Q: What is the target, and where does the binder sit on it?

A: It is a bacterial threonylcarbamoyl-AMP synthase. A 91-residue minibinder lies against a site made of strands, a nearby helix and loops, including the proline-rich C-terminal tail.

Q: Here is the target sequence: MRIMLLPINPAHPEPRKIARAVEVLQGGGVIAYPTGTVYGIGCNLMDRKAIERVYSIKGATQKKPFSFLCYDLSDIARYARVDDAAYRIMRRLVPGPYTFVLEATKEVPRLVLTKRNTVGIRVPDHPAARMLLQQLGQPIISTSASKDGRIETDPAEIDRIFPGLDLVLDAGPGGHVPSTVLAILENGQIEVLREGSGPIDAVFSPQGSRPPMPPAEP

And here is the starting binder: MLKVLDTVRLTLYDEDGEKVTGYLIAAEDDDGNKAVFFYFYDGKSKKPLLAIIEMTKNPEESIEKLIEYLKSKKGRKAIKEVKEFYREEYR

The predicted pose of the binder on its target:
Amino acid sequence: MRIMLLPINPAHPEPRKIARAVEVLQGGGVIAYPTGTVYGIGCNLMDRKAIERVYSIKGATQKKPFSFLCYDLSDIARYARVDDAAYRIMRRLVPGPYTFVLEATKEVPRLVLTKRNTVGIRVPDHPAARMLLQQLGQPIISTSASKDGRIETDPAEIDRIFPGLDLVLDAGPGGHVPSTVLAILENGQIEVLREGSGPIDAVFSPQGSRPPMPPAEP
Amino acid sequence: MLKVLDTVRLTLYDEDGEKVTGYLIAAEDDDGNKAVFFYFYDGKSKKPLLAIIEMTKNPEESIEKLIEYLKSKKGRKAIKEVKEFYREEYR
């Protein structure tokens, strides 16, 4: 039946425990896992029924398309259009707490495609997420462990709040600040869709200079 | 810290026609690298939303092009999209 909570070492995740999570994903299951930011809930990229289960688990209020978790930048080119300017920016920021919104290729399932024909892609830095992607050999469809504006940081509570998961990889408490979301446009223009845990400073300058603030409005 | 080179305030609209107050700020770091930052206030919060970063060698030209973009259909849609992400969760 369901494996509710599988403790893993957050710094040195056990390969056999990650292999169990891979088997669940390959069988059409839905799992929760650490990402380095908020815990993720996800499934096999090309499994339509599993994607629908993730939507059902998140409930009727989920309105944003899911993102892809990728192991590295080589995976991204299959699913998204990446020009040289975008590559140079992303190369500095991955792995890390950034989600990049890019023009999608035809390889992206229609169920997760935005109205603008874009896809959100992240290369996570958490050792468990990285091992999971490496052993699976393909991207994971992913969304945050959040519901009704509340981000769940306790993996033991994730199973209660999101009923219907097949497995929770418990690496201890997760983050409560989601990834920074960047749309990388033509000629290196960057649209900041959300400032999250990924520093904006690193996007503009390697030295991390903070953007100037505008005047306050009354 | 960045040295501010110019600040332009403008009235803009999102895709739904809702008014926002925008700011384009050109700035330079200690190494002479320049960028233009676009912020806007959406009228529901006193916190400005940083929406665009454009690295440029010519911030005056970039500001002119950004104003044209932000007034276009694509820019109005981008403003609405940023408002929606700040109001809703996205990974």

What kind of evidence is there?

A: Every structure and binding outcome here is computed by a model, and none is measured experimentally.

Q: The first mutant puts Y41L and P48K into the binder. What do they change?

A: Y41 lies against target P214, A216 and E217 and hydrogen bonds to the P215 backbone, while loop residue P48 touches target M213 and P214. With both replaced, predicted binding is essentially unchanged, so the starting design remains the current lead. L41 only grazes the tail, but K48 touches P214 and takes over the bond to P215, which may compensate.

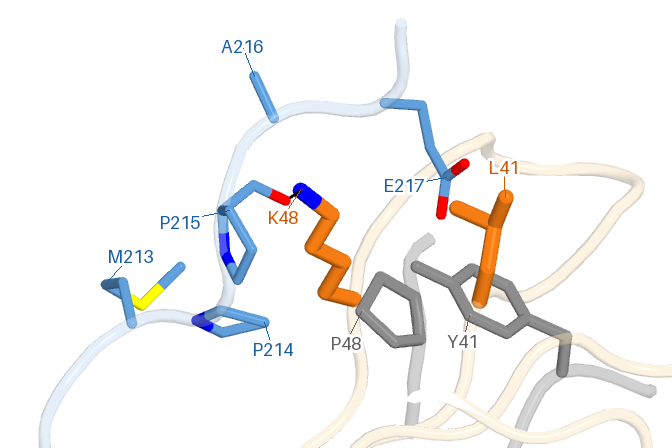
Y41L and P48K beside target M213 to E217, with old side chains gray, new ones orange and target residues blue. Here and below, any dashes link polar atoms that lie close in one sampled model; the text counts only contacts that most of the models share.

Q: What about F85H, in the binder's second helix?

A: F85 rests on target L193. The replacement is predicted to be harmless, though it is not kept. Histidine also reaches L193, so either ring seems able to supply that contact.

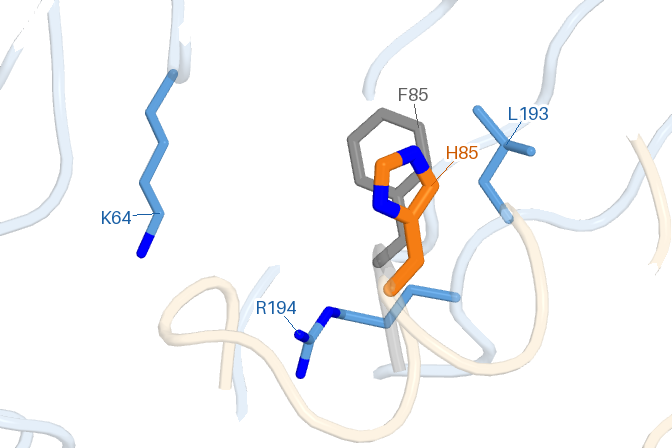
F85H near target K64, L193 and R194.

Q: And A78G with E84L, in the same helix?

A: A78 just brushes target E191, and E84 has no lasting partner on the target. This mutant scores below the current lead and cannot be placed reliably. Glycine may loosen the helix, but the two effects cannot be separated.

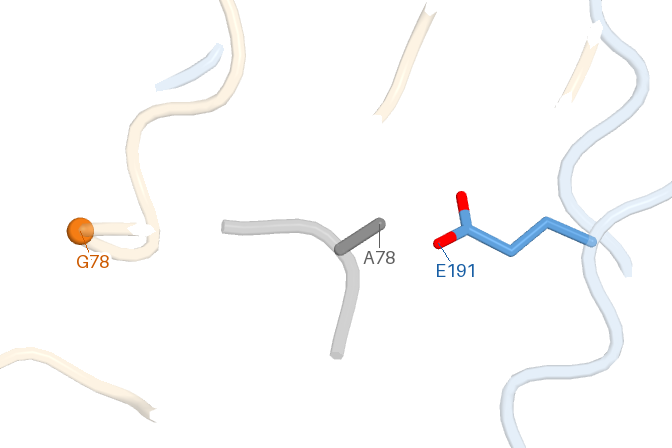
A78G laid onto the current lead's pose, beside target E191.

Q: How do the strand replacements I25V and I53T fare?

A: I25 sits against target P212 and P214. I53 pairs its backbone with target I190 and its side chain with V192. Predicted binding is reduced, and the binder's position becomes uncertain. Both replacements remove nonpolar surface, so either could be responsible.

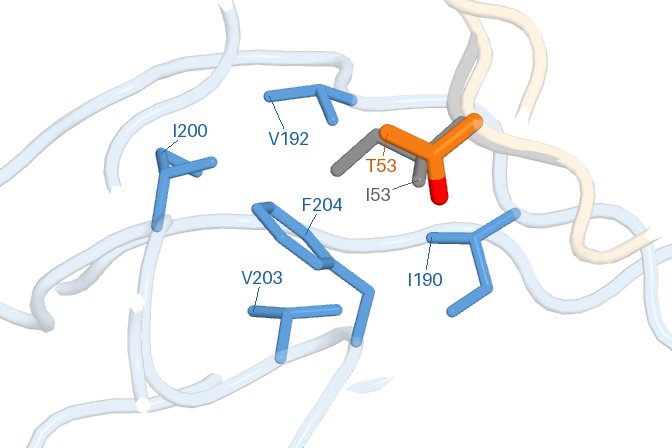
I53T among target I190, V192, I200, V203 and F204.

Q: What does I53H do alone?

A: It replaces the same isoleucine beside target I190 and V192. Predicted affinity falls, again with no dependable placement. Since threonine and histidine are both more polar than isoleucine, this spot probably needs a well-fitting hydrophobic side chain.

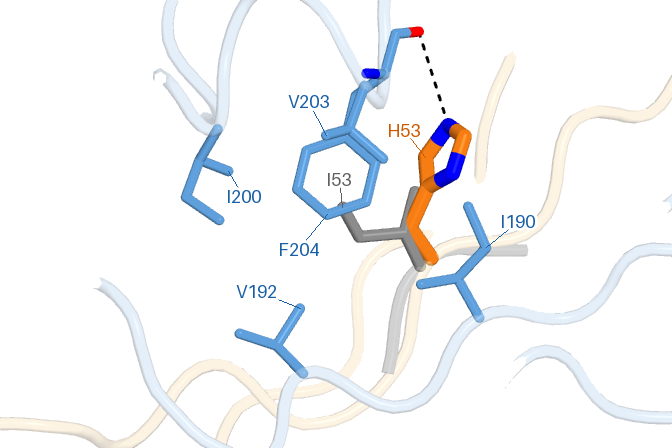
I53H among target I190, V192, I200, V203 and F204.

Q: What happens with L50Y and Y90F?

A: L50, on the fourth strand, nestles against target V192 and I200. Y90, in the end loop, touches target P65 and V181, and its backbone bonds to R194. The pair is predicted to be harmful, leaving no trustworthy contacts to read. Tyrosine may crowd the space that leucine fills, although losing the Y90 hydroxyl could also matter.

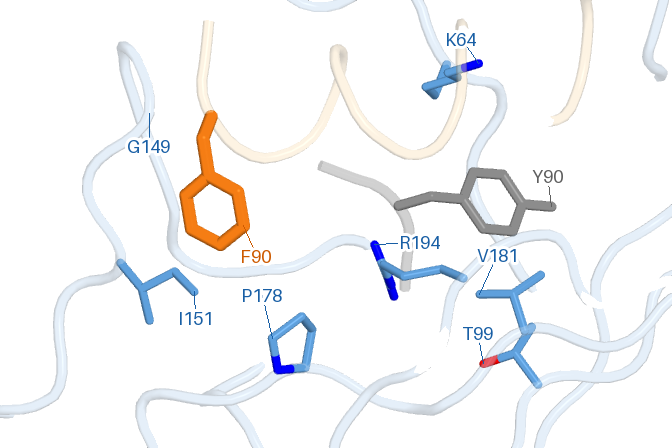
Y90F laid onto the current lead's pose, near target K64, V181 and R194.

Q: And T21H, on the second strand?

A: T21 scarcely reaches target E217. The mutant scores about level with the current lead, which stays. H21 rests on E217, and binder D31 and F85 gain contacts with target Q207 and V181, respectively. These additions apparently count for little.

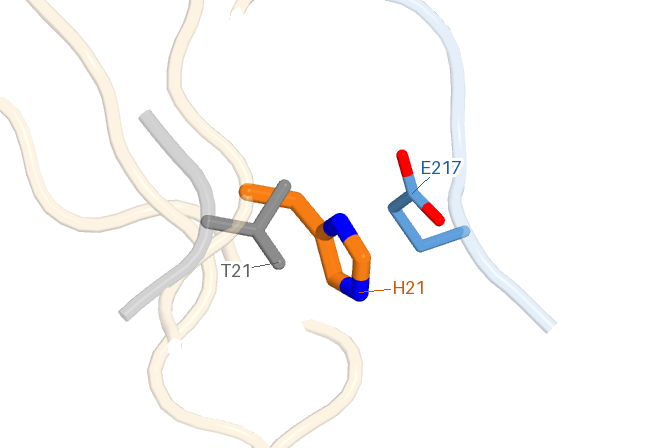
T21H beside target E217.

Q: What comes of E54L with F85Y?

A: E54, on the fourth strand, hydrogen bonds to target Q189, and F85 touches target L193. Predicted binding is greatly improved, and this mutant becomes the current lead. L54 lies against Q189, while Y85 spans target V181, L193 and R194. Broader ring contact may help, as may removing an acid near target E191, but neither replacement can take the credit alone.

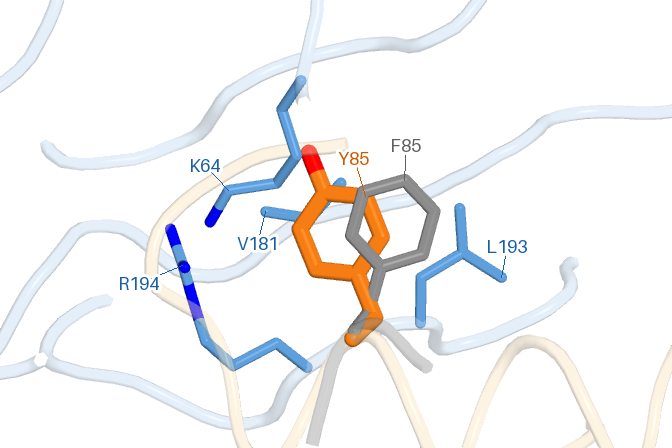
F85Y among target K64, V181, L193 and R194.

Q: What does E81L do on that background?

A: E81, in the second helix, forms a salt bridge with target R116 but sits near the like-charged target E191. Predicted affinity rises, and the replacement is carried forward. L81 gives up the bridge and settles on target L193. Nonpolar contact and relief from repulsion plausibly outweigh that loss here.

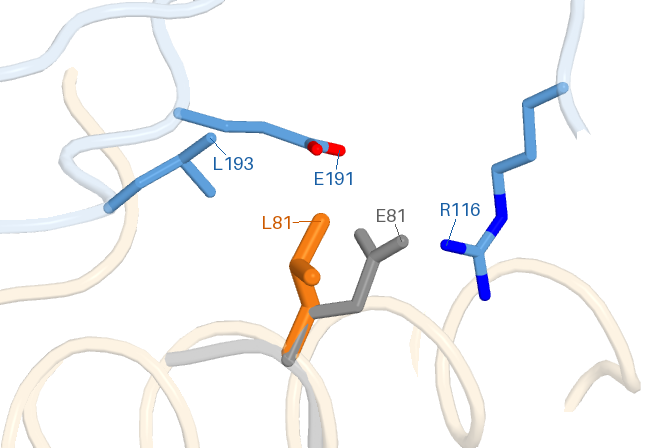
E81L near target R116, E191 and L193.

Q: And A78L, one helical turn away?

A: The alanine makes only glancing contact with target E191. The modelled interface improves, so A78L joins the current lead. Leucine leans on E191, and binder Y86 gains contact with target R194 and a hydrogen bond to the E195 backbone. The larger side chain may fill a gap and seat the helix better.

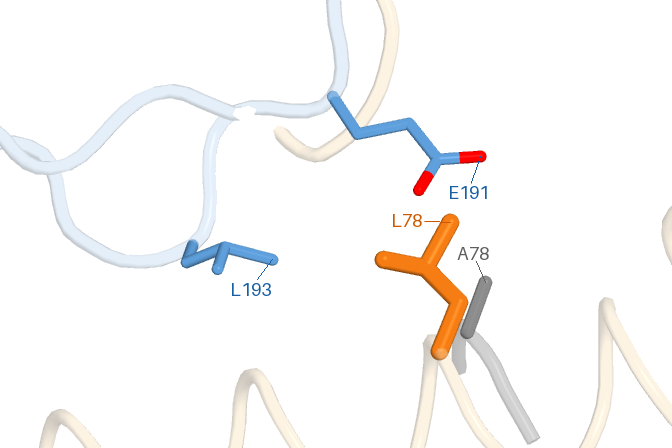
A78L beside target E191 and L193.

Q: How about L2Q, near the binder's N-terminus?

A: L2 touches target F204 and S209. Predicted binding hardly moves, and the current lead stands. Glutamine finds no steady partner, suggesting that this loop's contacts are dispensable.

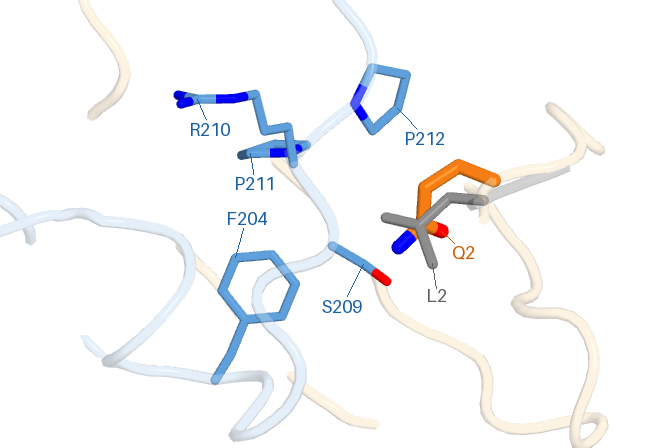
L2Q near target F204 and S209 to P212.

Q: What follows from I52V with Y85T?

A: I52, on the fourth strand, touches target Q189, and Y85 covers target V181, L193 and R194. The modelled interface deteriorates, so neither is kept. V52 still meets Q189, but T85 retains only R194, and binder Y86 loses its hold on target R194 and E195. Losing the ring is a likely cause, though valine may contribute.

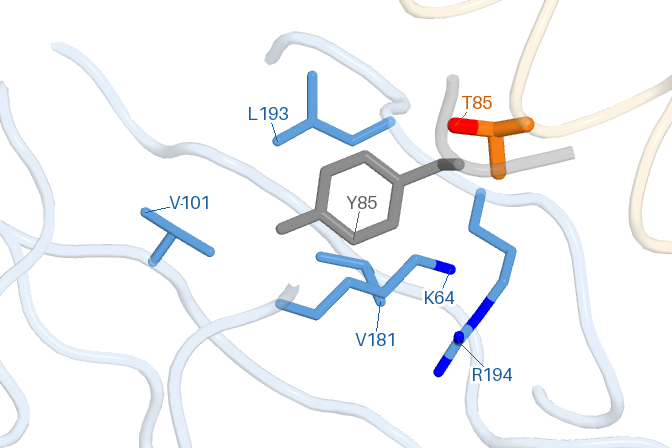
Y85T among target K64, V101, V181, L193 and R194.

Q: What if L81E puts the glutamate back?

A: L81 rests on target L193. Predicted affinity stays about the same, and leucine is retained. The glutamate regains its bridge to target R116 while also touching L193. Leucine's earlier advantage may therefore depend on its surroundings, which now include binder L78.

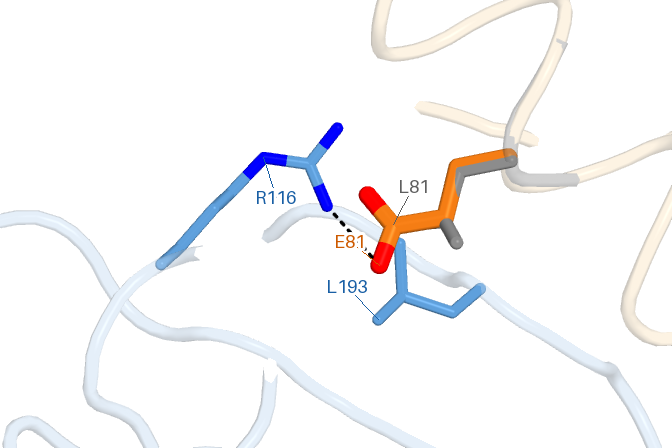
L81E beside target R116 and L193.

Q: And the loop replacement K46H?

A: K46 skims target E217. The change is predicted to be neutral and is not adopted. H46 hydrogen bonds to the E217 backbone, but such a bond may merely substitute for one with water.

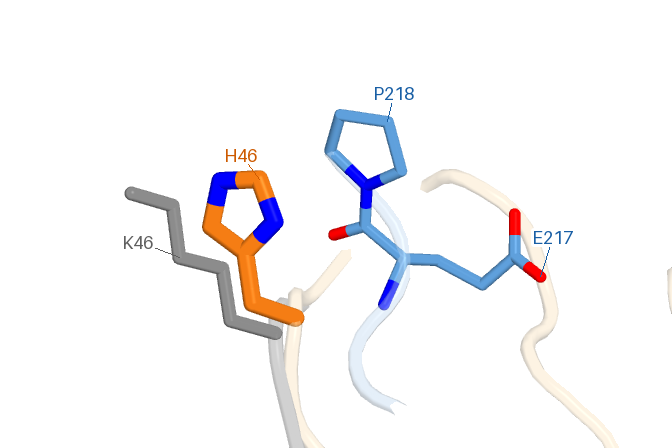
K46H beside target E217 and P218.

Q: How does I52F with Y85L compare?

A: Again, I52 starts on target Q189, and Y85 on target V181, L193 and R194. This mutant scores far below the current lead. F52 keeps Q189, while L85 holds only L193. Binder I53 also loses target V192, and binder Y69 its hydrogen bond to target E191. A bulky F52 might disturb the strand while L85 covers less surface, but their shares are unknown.

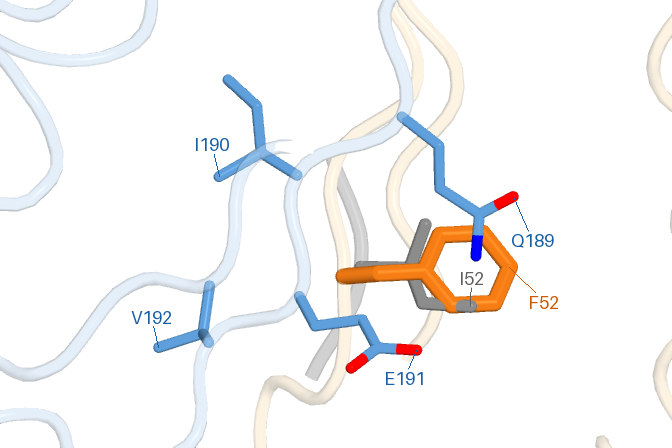
I52F alongside target Q189 to V192.

Q: What about E88D, in the end loop?

A: E88 is only marginally in reach of target K64. Predicted binding is much the same, so the current lead stays. D88 touches K64, and keeping the charge probably makes this a mild change.

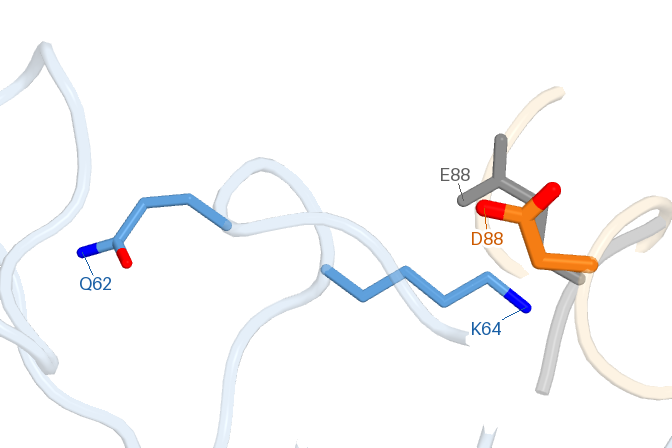
E88D near target Q62 and K64.

Q: Which design ranks best overall?

A: The one carrying E54L, A78L, E81L and F85Y. Its predicted binding is far better than that of the starting design, and its interface is modelled with confidence.

Its sequence is: MLKVLDTVRLTLYDEDGEKVTGYLIAAEDDDGNKAVFFYFYDGKSKKPLLAIILMTKNPEESIEKLIEYLKSKKGRKLIKLVKEYYREEYR

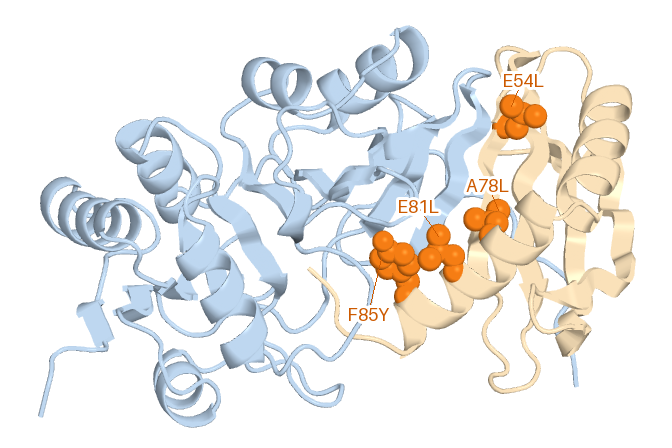
The whole final complex, with the target pale blue, the binder pale orange and side chains that differ from the start as orange spheres.

Q: So what does this target want from a binder?

A: The predictions favor a strand that pairs through binder A51 and I53 with the backbone of target V192 and I190, while hydrophobic L50 and I53 cover target V192, I200 and F204. The target's tail prolines lie against binder Y23, F37, Y39 and Y41, though no mutant isolates those rings.

On the second helix, they favor leucine at 78 against target E191 and tyrosine at 85 across target V181, L193 and R194, the latter together with leucine at strand position 54. Leucine at 81 suits target L193, but glutamate does about as well once L78 is present.

They disfavor histidine at binder position 53. Paired replacements also cast suspicion on threonine there, large rings at 50 or 52, glycine at 78 and loss of the ring at 85. Extra contacts with target E217 or K64 bring no clear predicted gain.